The target is a Penicillium protein of the YjgF/Yer057p/UK114 family.

Target sequence: MTQSMSEPEHPPEHPPPDYHSIPPRRPPIECIRTSAAPEPPSRSSQAFKVNGTIYVAAQIAAAPRVGFFIGPPAVTAERIFLNIEAILKAAGSSLDRIVKTTVYLTDCAHGVPEFEAVYKRRLPFAPPRTTVLVSKMNTPDIQMEVIALE

Starting minibinder: GFDLTKPLTVEQLKEALEEGVREAISDEDMKDPGKVIDAVAVVGSKMYDKIPDPKMKKDFVDVILNAVEELRKQ

A model of the two together, with the target as the first chain:
């Protein structure tokens, strides 16, 4: 430990250097990337991992190498979860390590009941969730982002 | 091929999906479960759109989802 001379093997008569006055830390940021999830939009990443916490960009019903597709609501909902799961796996994590979700819906989102059924099945432990109505987005009616722990 | 406008059994729907996936991706990509999952979802969704019968549409969604789940377990 670079805790320095707390290590003099001798019992100090005075406190060792003040380990409790730790300078600010700059933990490394790990960029998570996997070909098992869609390429992120330009100027973005699939996820960052820092201090064992993983921040996953919002995922849509898009398949790797193909991009966004229109399909049965249960299939597109499952695709969103497959994308998140792939990104978390690449980060050394899993769906059951999710501690926060944010779900973005348009006013007229198609497939919300099917999405909610998939959501309940995939996240049965019910992590804290925020749901946000948005006016419009370029492609999808439903997006989800998550924060997870390793 | 299969005629999606005619009544098909669940087994025939499964065979139709498998055929469609094989036509959509290379033999090499068929060896990669992740790429097969992608194709199942995309090809299956296009085929779903062509099915007129609502009951057959529902059966086909289950066929797609079961195929994805089986591939995930590999």
């Amino acid at each position: 430990m670079t805790q320095s001379m707390s290590e003099p093997e001798h019992p100090p008569e005075h406190p060792p250097p003040d380990y409790h006055s730790i300078p600010p830390r700059r933990p490394p940021i790990e960029c998570i990337r996997t070909s098992a999830a869609p390429e992120p939009p330009s100027r973005s990443s699939q996820a960052f991992k820092v201090n064992g916490t993983i921040y996953v960009a919002a995922q849509i019903a898009a398949a790797p190498r193909v991009g966004f597709f229109i399909g049965p609501p249960a299939v597109t909902a499952e695709r969103i979860f497959l994308n998140i799961e792939a990104i978390l796996k690449a980060a050394g994590s899993s769906l059951d390590r999710i501690v926060k979700t944010t779900v973005y819906l348009t006013d007229c989102a198609h497939g919300v009941p099917e999405f909610e059924a998939v959501y309940k099945r995939r996240l049965p432990f019910a992590p804290p969730r925020t749901t946000v109505l948005v006016s419009k987005m370029n492609t999808p009616d439903i997006q989800m982002e998550v924060i997870a722990l390793e | 091929g299969f005629d999606l406008t005619k009544p098909l059994t669940v087994e025939q729907l499964k065979e139709a999906l498998e055929e469609g996936v094989r036509e959509a991706i290379s033999d090499e990509d068929m060896k990669d479960p992740g790429k097969v999952i992608d194709a199942v979802a995309v090809v299956g969704s296009k085929m779903y759109d062509k099915i007129p019968d609502p009951k057959m549409k529902k059966d086909f969604v289950d066929v797609i989802l079961n195929a994805v789940e089986e591939l995930r377990k590999q």

All structures and effects here come from comparing computed models of the complex, not from measurements.

## Trial 1: positions 48 and 65

In simulations of the complex, the Y48->F + L65->V variant is predicted to bind less favorably than its parent, the starting design. Binder Y48 on helix 2 rests against target P72, while L65 on helix 3 covers target A74, V75 and E78. Valine may be too short for that patch, but the variant cannot be placed reliably, so its contacts are unknown.

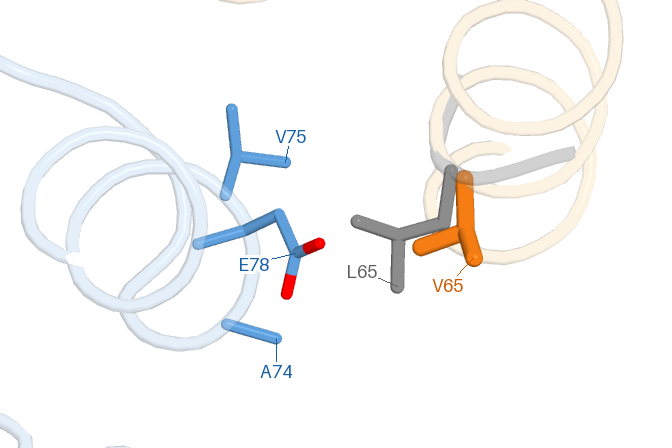
L65->V overlaid on the parent's pose, with the old side chain gray, the new one orange, and target A74, V75 and E78 blue. Each close-up shows one of several predicted models, with close polar atoms joined by dashes; a bond that most other predictions lack is treated as absent in the text.

## Trial 2: positions 35 and 48

K35->R + Y48->F in the binder is predicted to weaken binding. The parent's K35 lies against target R65, and its Y48 against target P72. Both replacements are conservative, yet no dependable binding mode emerges. Removing the tyrosine hydroxyl features in both setbacks so far, though never alone.

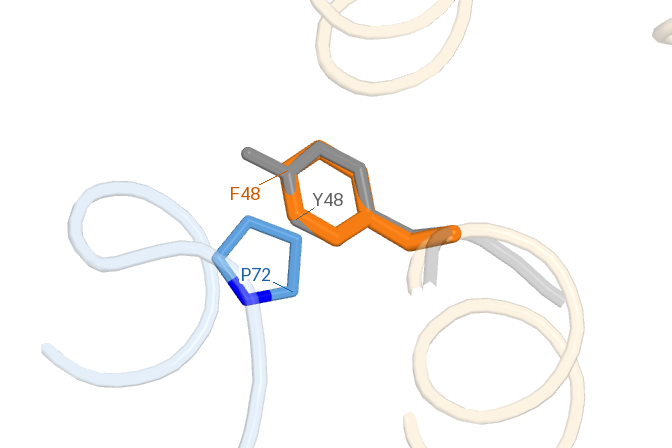
Y48->F superimposed on the parent's pose, beside target P72.

## Trial 3: positions 42 and 52

Carrying V42->N + P52->K, the binder is expected to attach less firmly. Its V42 meets the hydrophobic target loop residues V66 and F69, probably a poor setting for a polar amide. Binder P52 makes no lasting contact but may stiffen its own loop. The variant's placement is uncertain, and either change could be responsible.

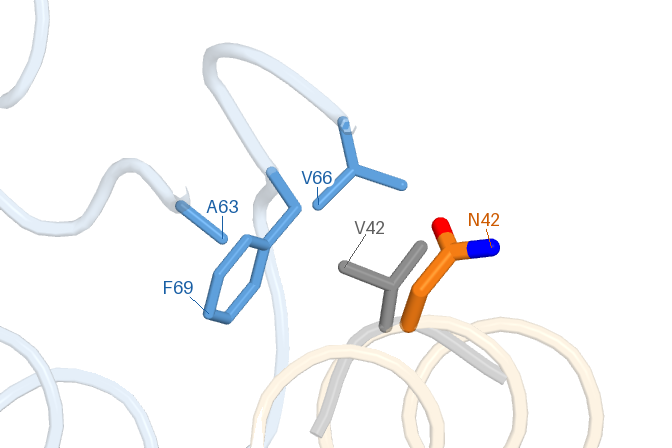
V42->N with target A63, V66 and F69.

## Trial 4: positions 64 and 72

Given I64->V + R72->M, predicted binding drops. Binder I64 touches target V75, and binder R72 lies along target L82 while forming a salt bridge with E85. The new contacts are unresolved, but valine has less reach, and methionine cannot supply that bridge.

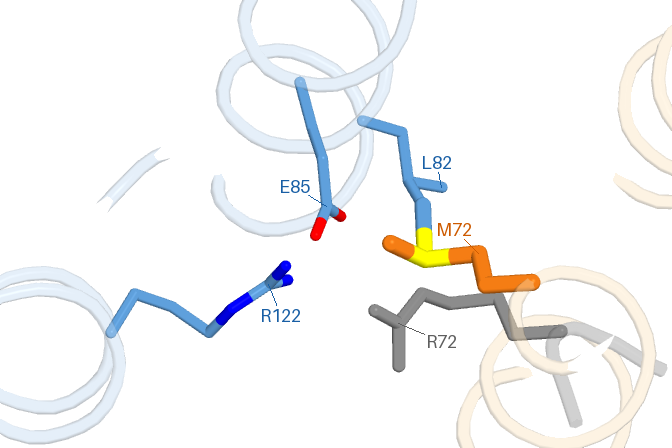
R72->M with target L82, E85 and R122.

## Trial 5: positions 38 and 61

The binder with D38->Y + V61->L is a weaker predicted hit than the parent. Its D38 normally sits against target A63 and P64 and pairs with both R65 and R79, while its V61 touches target P72. Losing the charge between those arginines is a plausible cost, though there is no trustworthy pose to confirm it.

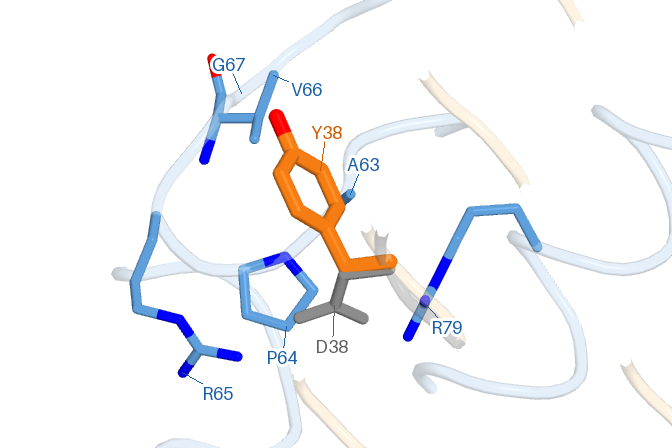
D38->Y overlaid on the parent's pose, near target A63, P64, R65 and R79.

## Trial 6: positions 69 and 72

The modelled E69->H + R72->K variant binds less favorably than the parent. Binder E69 pairs with target R122 and binder R72 with target E85, although each also has a like charge nearby (target E78 and R122, respectively). A mostly neutral histidine and a shorter lysine may upset this network, but where they settle is unclear.

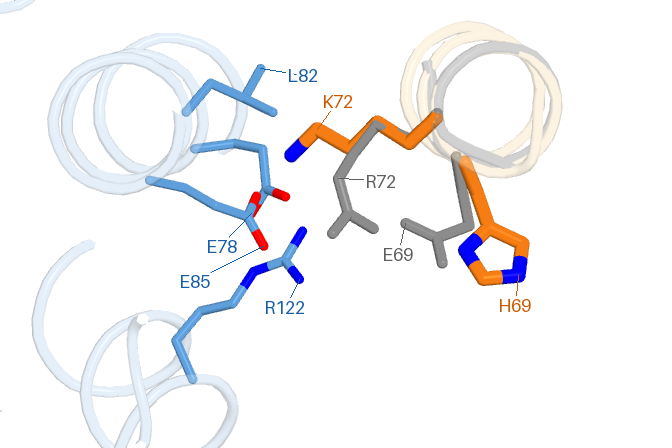
E69->H + R72->K laid onto the parent's pose, with target E78, L82, E85 and R122.

## Trial 7: positions 41 and 72

A41->L + R72->F weakens computed binding. In the parent, A41 touches only target F69. Phenylalanine at binder position 72 gives up the salt bridge to target E85, which could mask whatever leucine does. The models offer no reliable arrangement to separate the two.

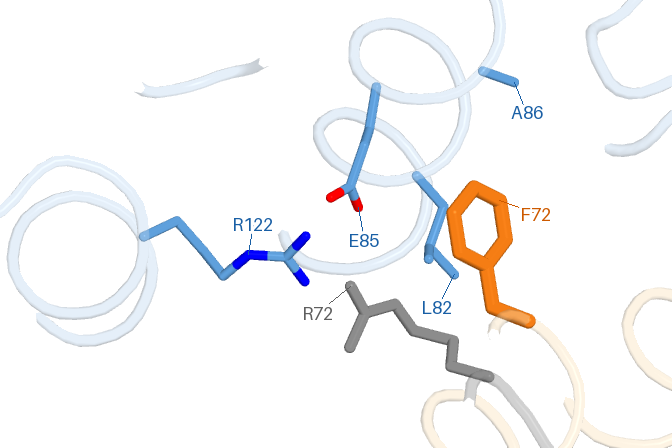
R72->F among target L82, E85, A86 and R122.

## Trial 8: positions 48 and 64

With Y48->M + I64->Y, the binder is predicted to hold on less firmly. It loses the ring that meets target P72 and gains a bulky one where isoleucine meets target V75. Poorer shape matching is a reasonable guess, although the resulting geometry is undetermined.

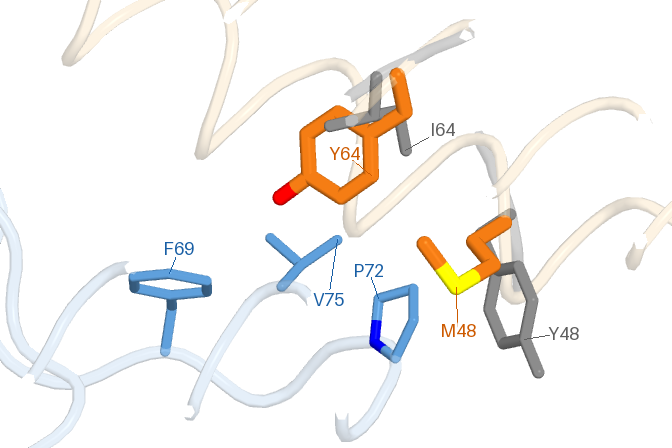
Y48->M + I64->Y on the parent's pose, with target F69, P72 and V75.

## Trial 9: positions 48 and 65

Modelled binding falls with Y48->S + L65->I. No clear pose is available, but serine probably cannot reach target P72 as tyrosine does. Isoleucine branches closer to the backbone than leucine and may fit target A74, V75 and E78 less well.

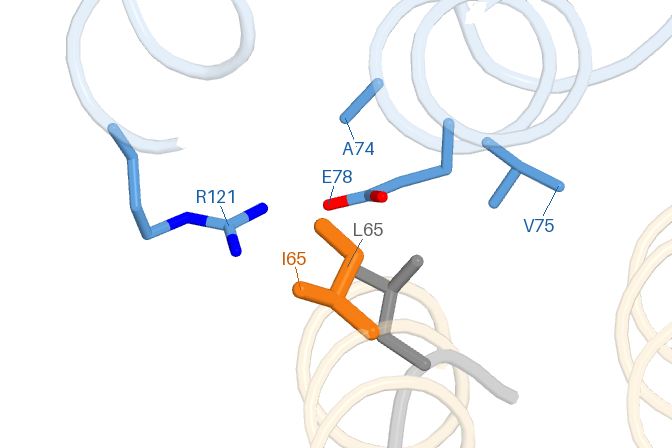
L65->I with target A74, V75, E78 and R121.

## Trial 10: positions 38 and 69

The D38->N + E69->K binder comes out as a weaker computed hit than the parent. Asparagine neutralizes the partner of target R65 and R79, and lysine reverses the charge that pairs with target R122. Lost salt bridges are the likely explanation, though the variant's position is poorly defined.

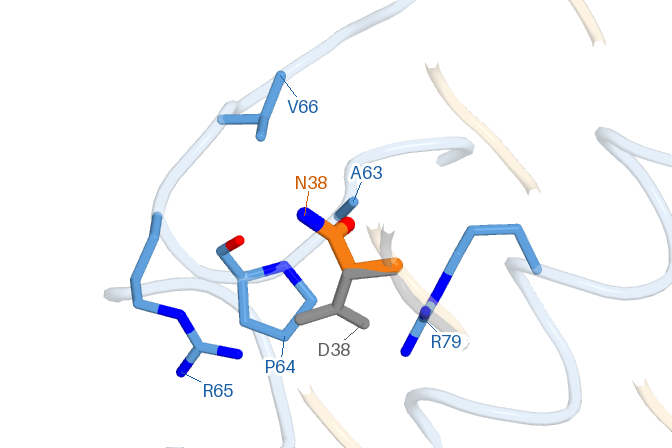
D38->N superimposed on the parent's pose, near target P64, R65 and R79.

## Trial 11: positions 22 and 61

The R22->K + V61->T variant is predicted to bind more favorably than the parent. Binder position 22, on helix 1, has no persistent target contact before or after. Threonine at 61 keeps valine's branched shape and its contact with target P72, while adding a hydroxyl.

Elsewhere, binder E69 is no longer close to the like-charged target E78. That might ease repulsion, but contacts at the replaced positions do not explain the gain. Both replacements carry forward into the new parent.

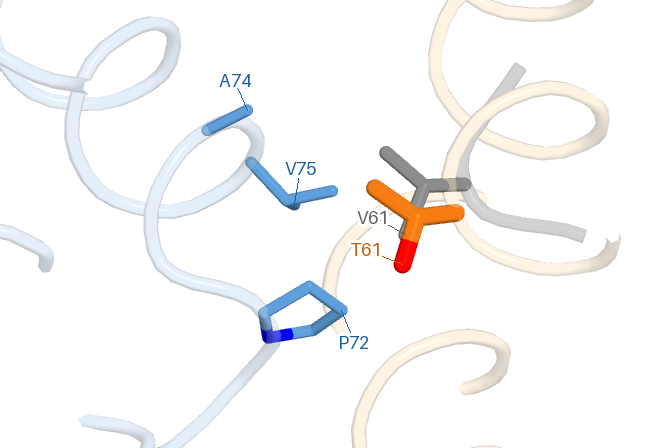
V61->T with target P72, A74 and V75.

## Trial 12: positions 45 and 72

S45->A + R72->H is predicted to weaken binding sharply. Binder S45 sits against target F69, and alanine removes its hydroxyl. Histidine probably lacks both the length and the charge that arginine offers target L82 and E85. The complex is too uncertain to show new contacts.

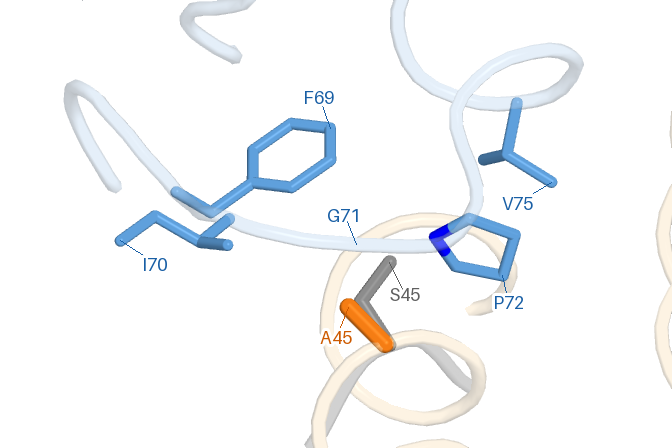
S45->A with target F69, I70, G71, P72 and V75.

## Trial 13: positions 65 and 72

Carrying L65->F + R72->K, the binder is expected to attach far less firmly. A rigid ring may crowd the target's A74, V75 and E78 patch, and lysine may not reproduce arginine's pairing with target E85 despite keeping the charge. Neither idea can be checked without a settled pose.

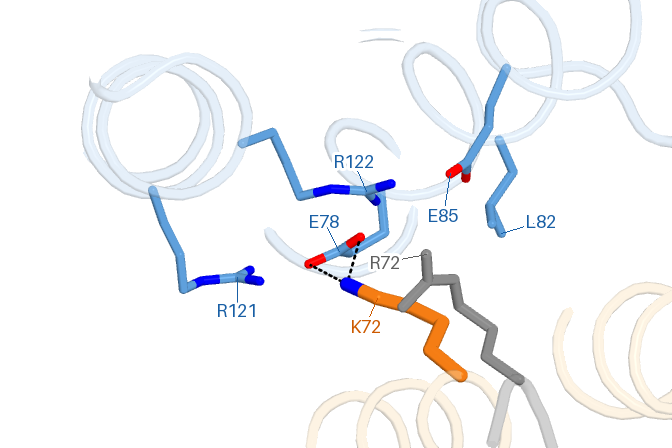
R72->K with target E78, L82, E85, R121 and R122.

## Trial 14: positions 41 and 50

Given A41->M + K50->A, predicted binding rises greatly. Where binder A41 reaches only target F69, methionine keeps that contact and extends to V75, E78, R79 and L82 on the target helix. Its flexible, nonpolar chain appears to fill the space between loop and helix, where even charged residues offer hydrocarbon stems to lean against.

Binder position 50 has no consistent target contact in either form, so M41 is the likelier source of the gain, though it is not tested alone. This variant becomes the parent.

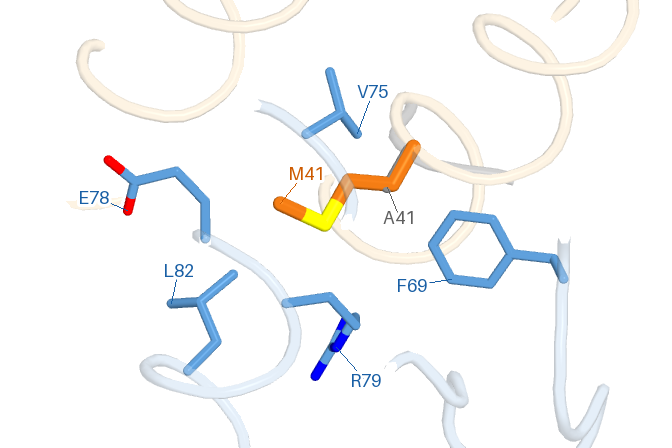
A41->M with target F69, V75, E78, R79 and L82.

## Trial 15: positions 38 and 45

The binder with D38->S + S45->D is a much weaker predicted hit. Net charge is unchanged, but the carboxylate leaves target R65 and R79 for a site beside the hydrophobic target F69. The variant has no convincing placement, and the result suggests that where the charge sits matters.

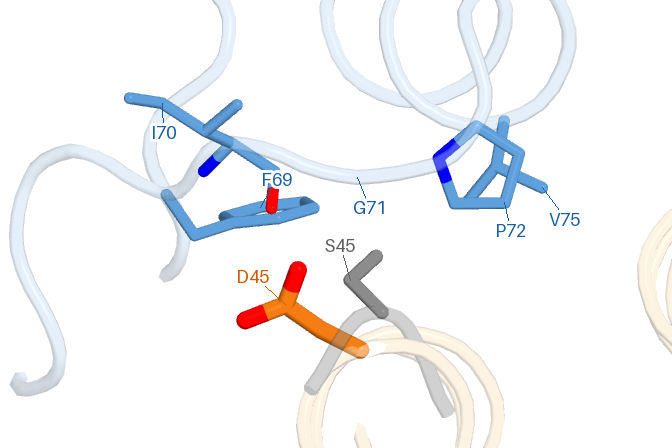
S45->D with target F69, I70, G71, P72 and V75.

## Trial 16: positions 38 and 45

In the modelled complex, D38->W + S45->M binds far less favorably than the parent. Binder W38 hydrogen-bonds to the backbone of target P64 and lies against P64, R65 and V66, but both salt bridges are gone. Binder M45 reaches beyond target F69 to G71, P72 and V75.

The neighbors shift too. Binder I37 and R72 gain contact with target L82 and R122, respectively, while binder K35, M41 and V42 lose target R65, V75 and F69. The added contacts apparently cannot repay the lost charge pairing and disturbed packing.

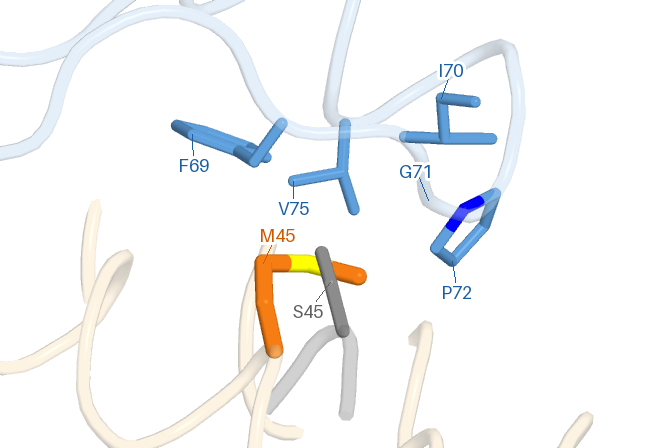
S45->M with target F69, I70, G71, P72 and V75.

## Trial 17: positions 30 and 59

M30->L + D59->Q leaves predicted binding about as it is. Binder position 30 is in a loop and 59 is on helix 3, and neither engages the target steadily before or after. The parent is kept.

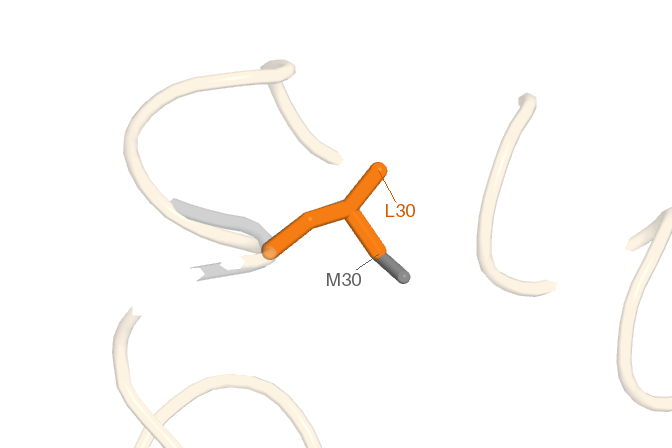
M30->L, with no target residue near enough to draw.

## Trial 18: positions 41 and 69

With M41->E + E69->Q, the binder is expected to attach less firmly. Binder E41 still touches target F69, V75 and R79 and adds a salt bridge to R79, but lacks methionine's contacts with E78 and L82. Binder Q69 sheds the nearby like charge of target E78 along with the bridge to R122.

Binder D38 also picks up target A63, while binder S45 loses target F69. The new salt bridge seems not to cover the combined losses.

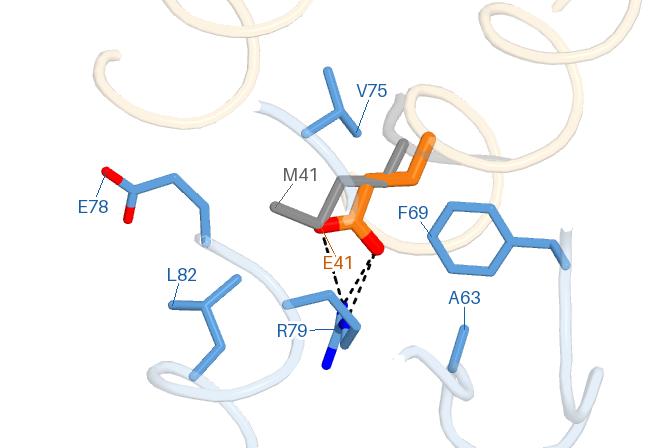
M41->E with target A63, F69, V75, E78, R79 and L82.

## The final design and what the predictions favor

The best design comes from trial 14 and carries R22->K + A41->M + K50->A + V61->T. It is predicted to bind far better than the start, with a confidently modelled interface.

Final sequence: GFDLTKPLTVEQLKEALEEGVKEAISDEDMKDPGKVIDAVMVVGSKMYDAIPDPKMKKDFTDVILNAVEELRKQ

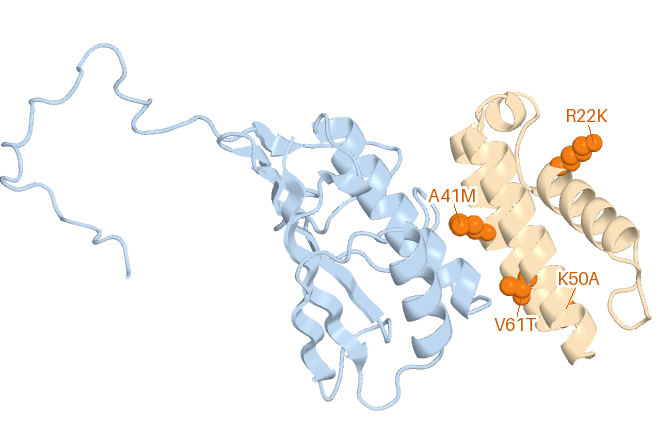
The final complex, with the target pale blue, the binder pale orange, and side chains that differ from the start as orange spheres.

The predictions favor a largely nonpolar center built on binder helices 2 and 3. A long, flexible methionine at 41 spans target F69 and the neighboring helix, with binder V42 and a small S45 also meeting F69. Binder Y48 and a compact T61 meet target P72, while binder I64 and L65 cover the area around target V75.

Around that center, the models prefer matched charges: binder D38 for target R65 and R79, binder E69 for target R122, and binder R72 for target E85.

Because the replacements come in pairs, rules for single positions remain inferences. With that limit, the predictions disfavor removing those salt bridges, swapping R72 even for lysine, putting polar or acidic groups at 41 and 42, replacing S45, or reshaping the side chains at 48, 64 and 65.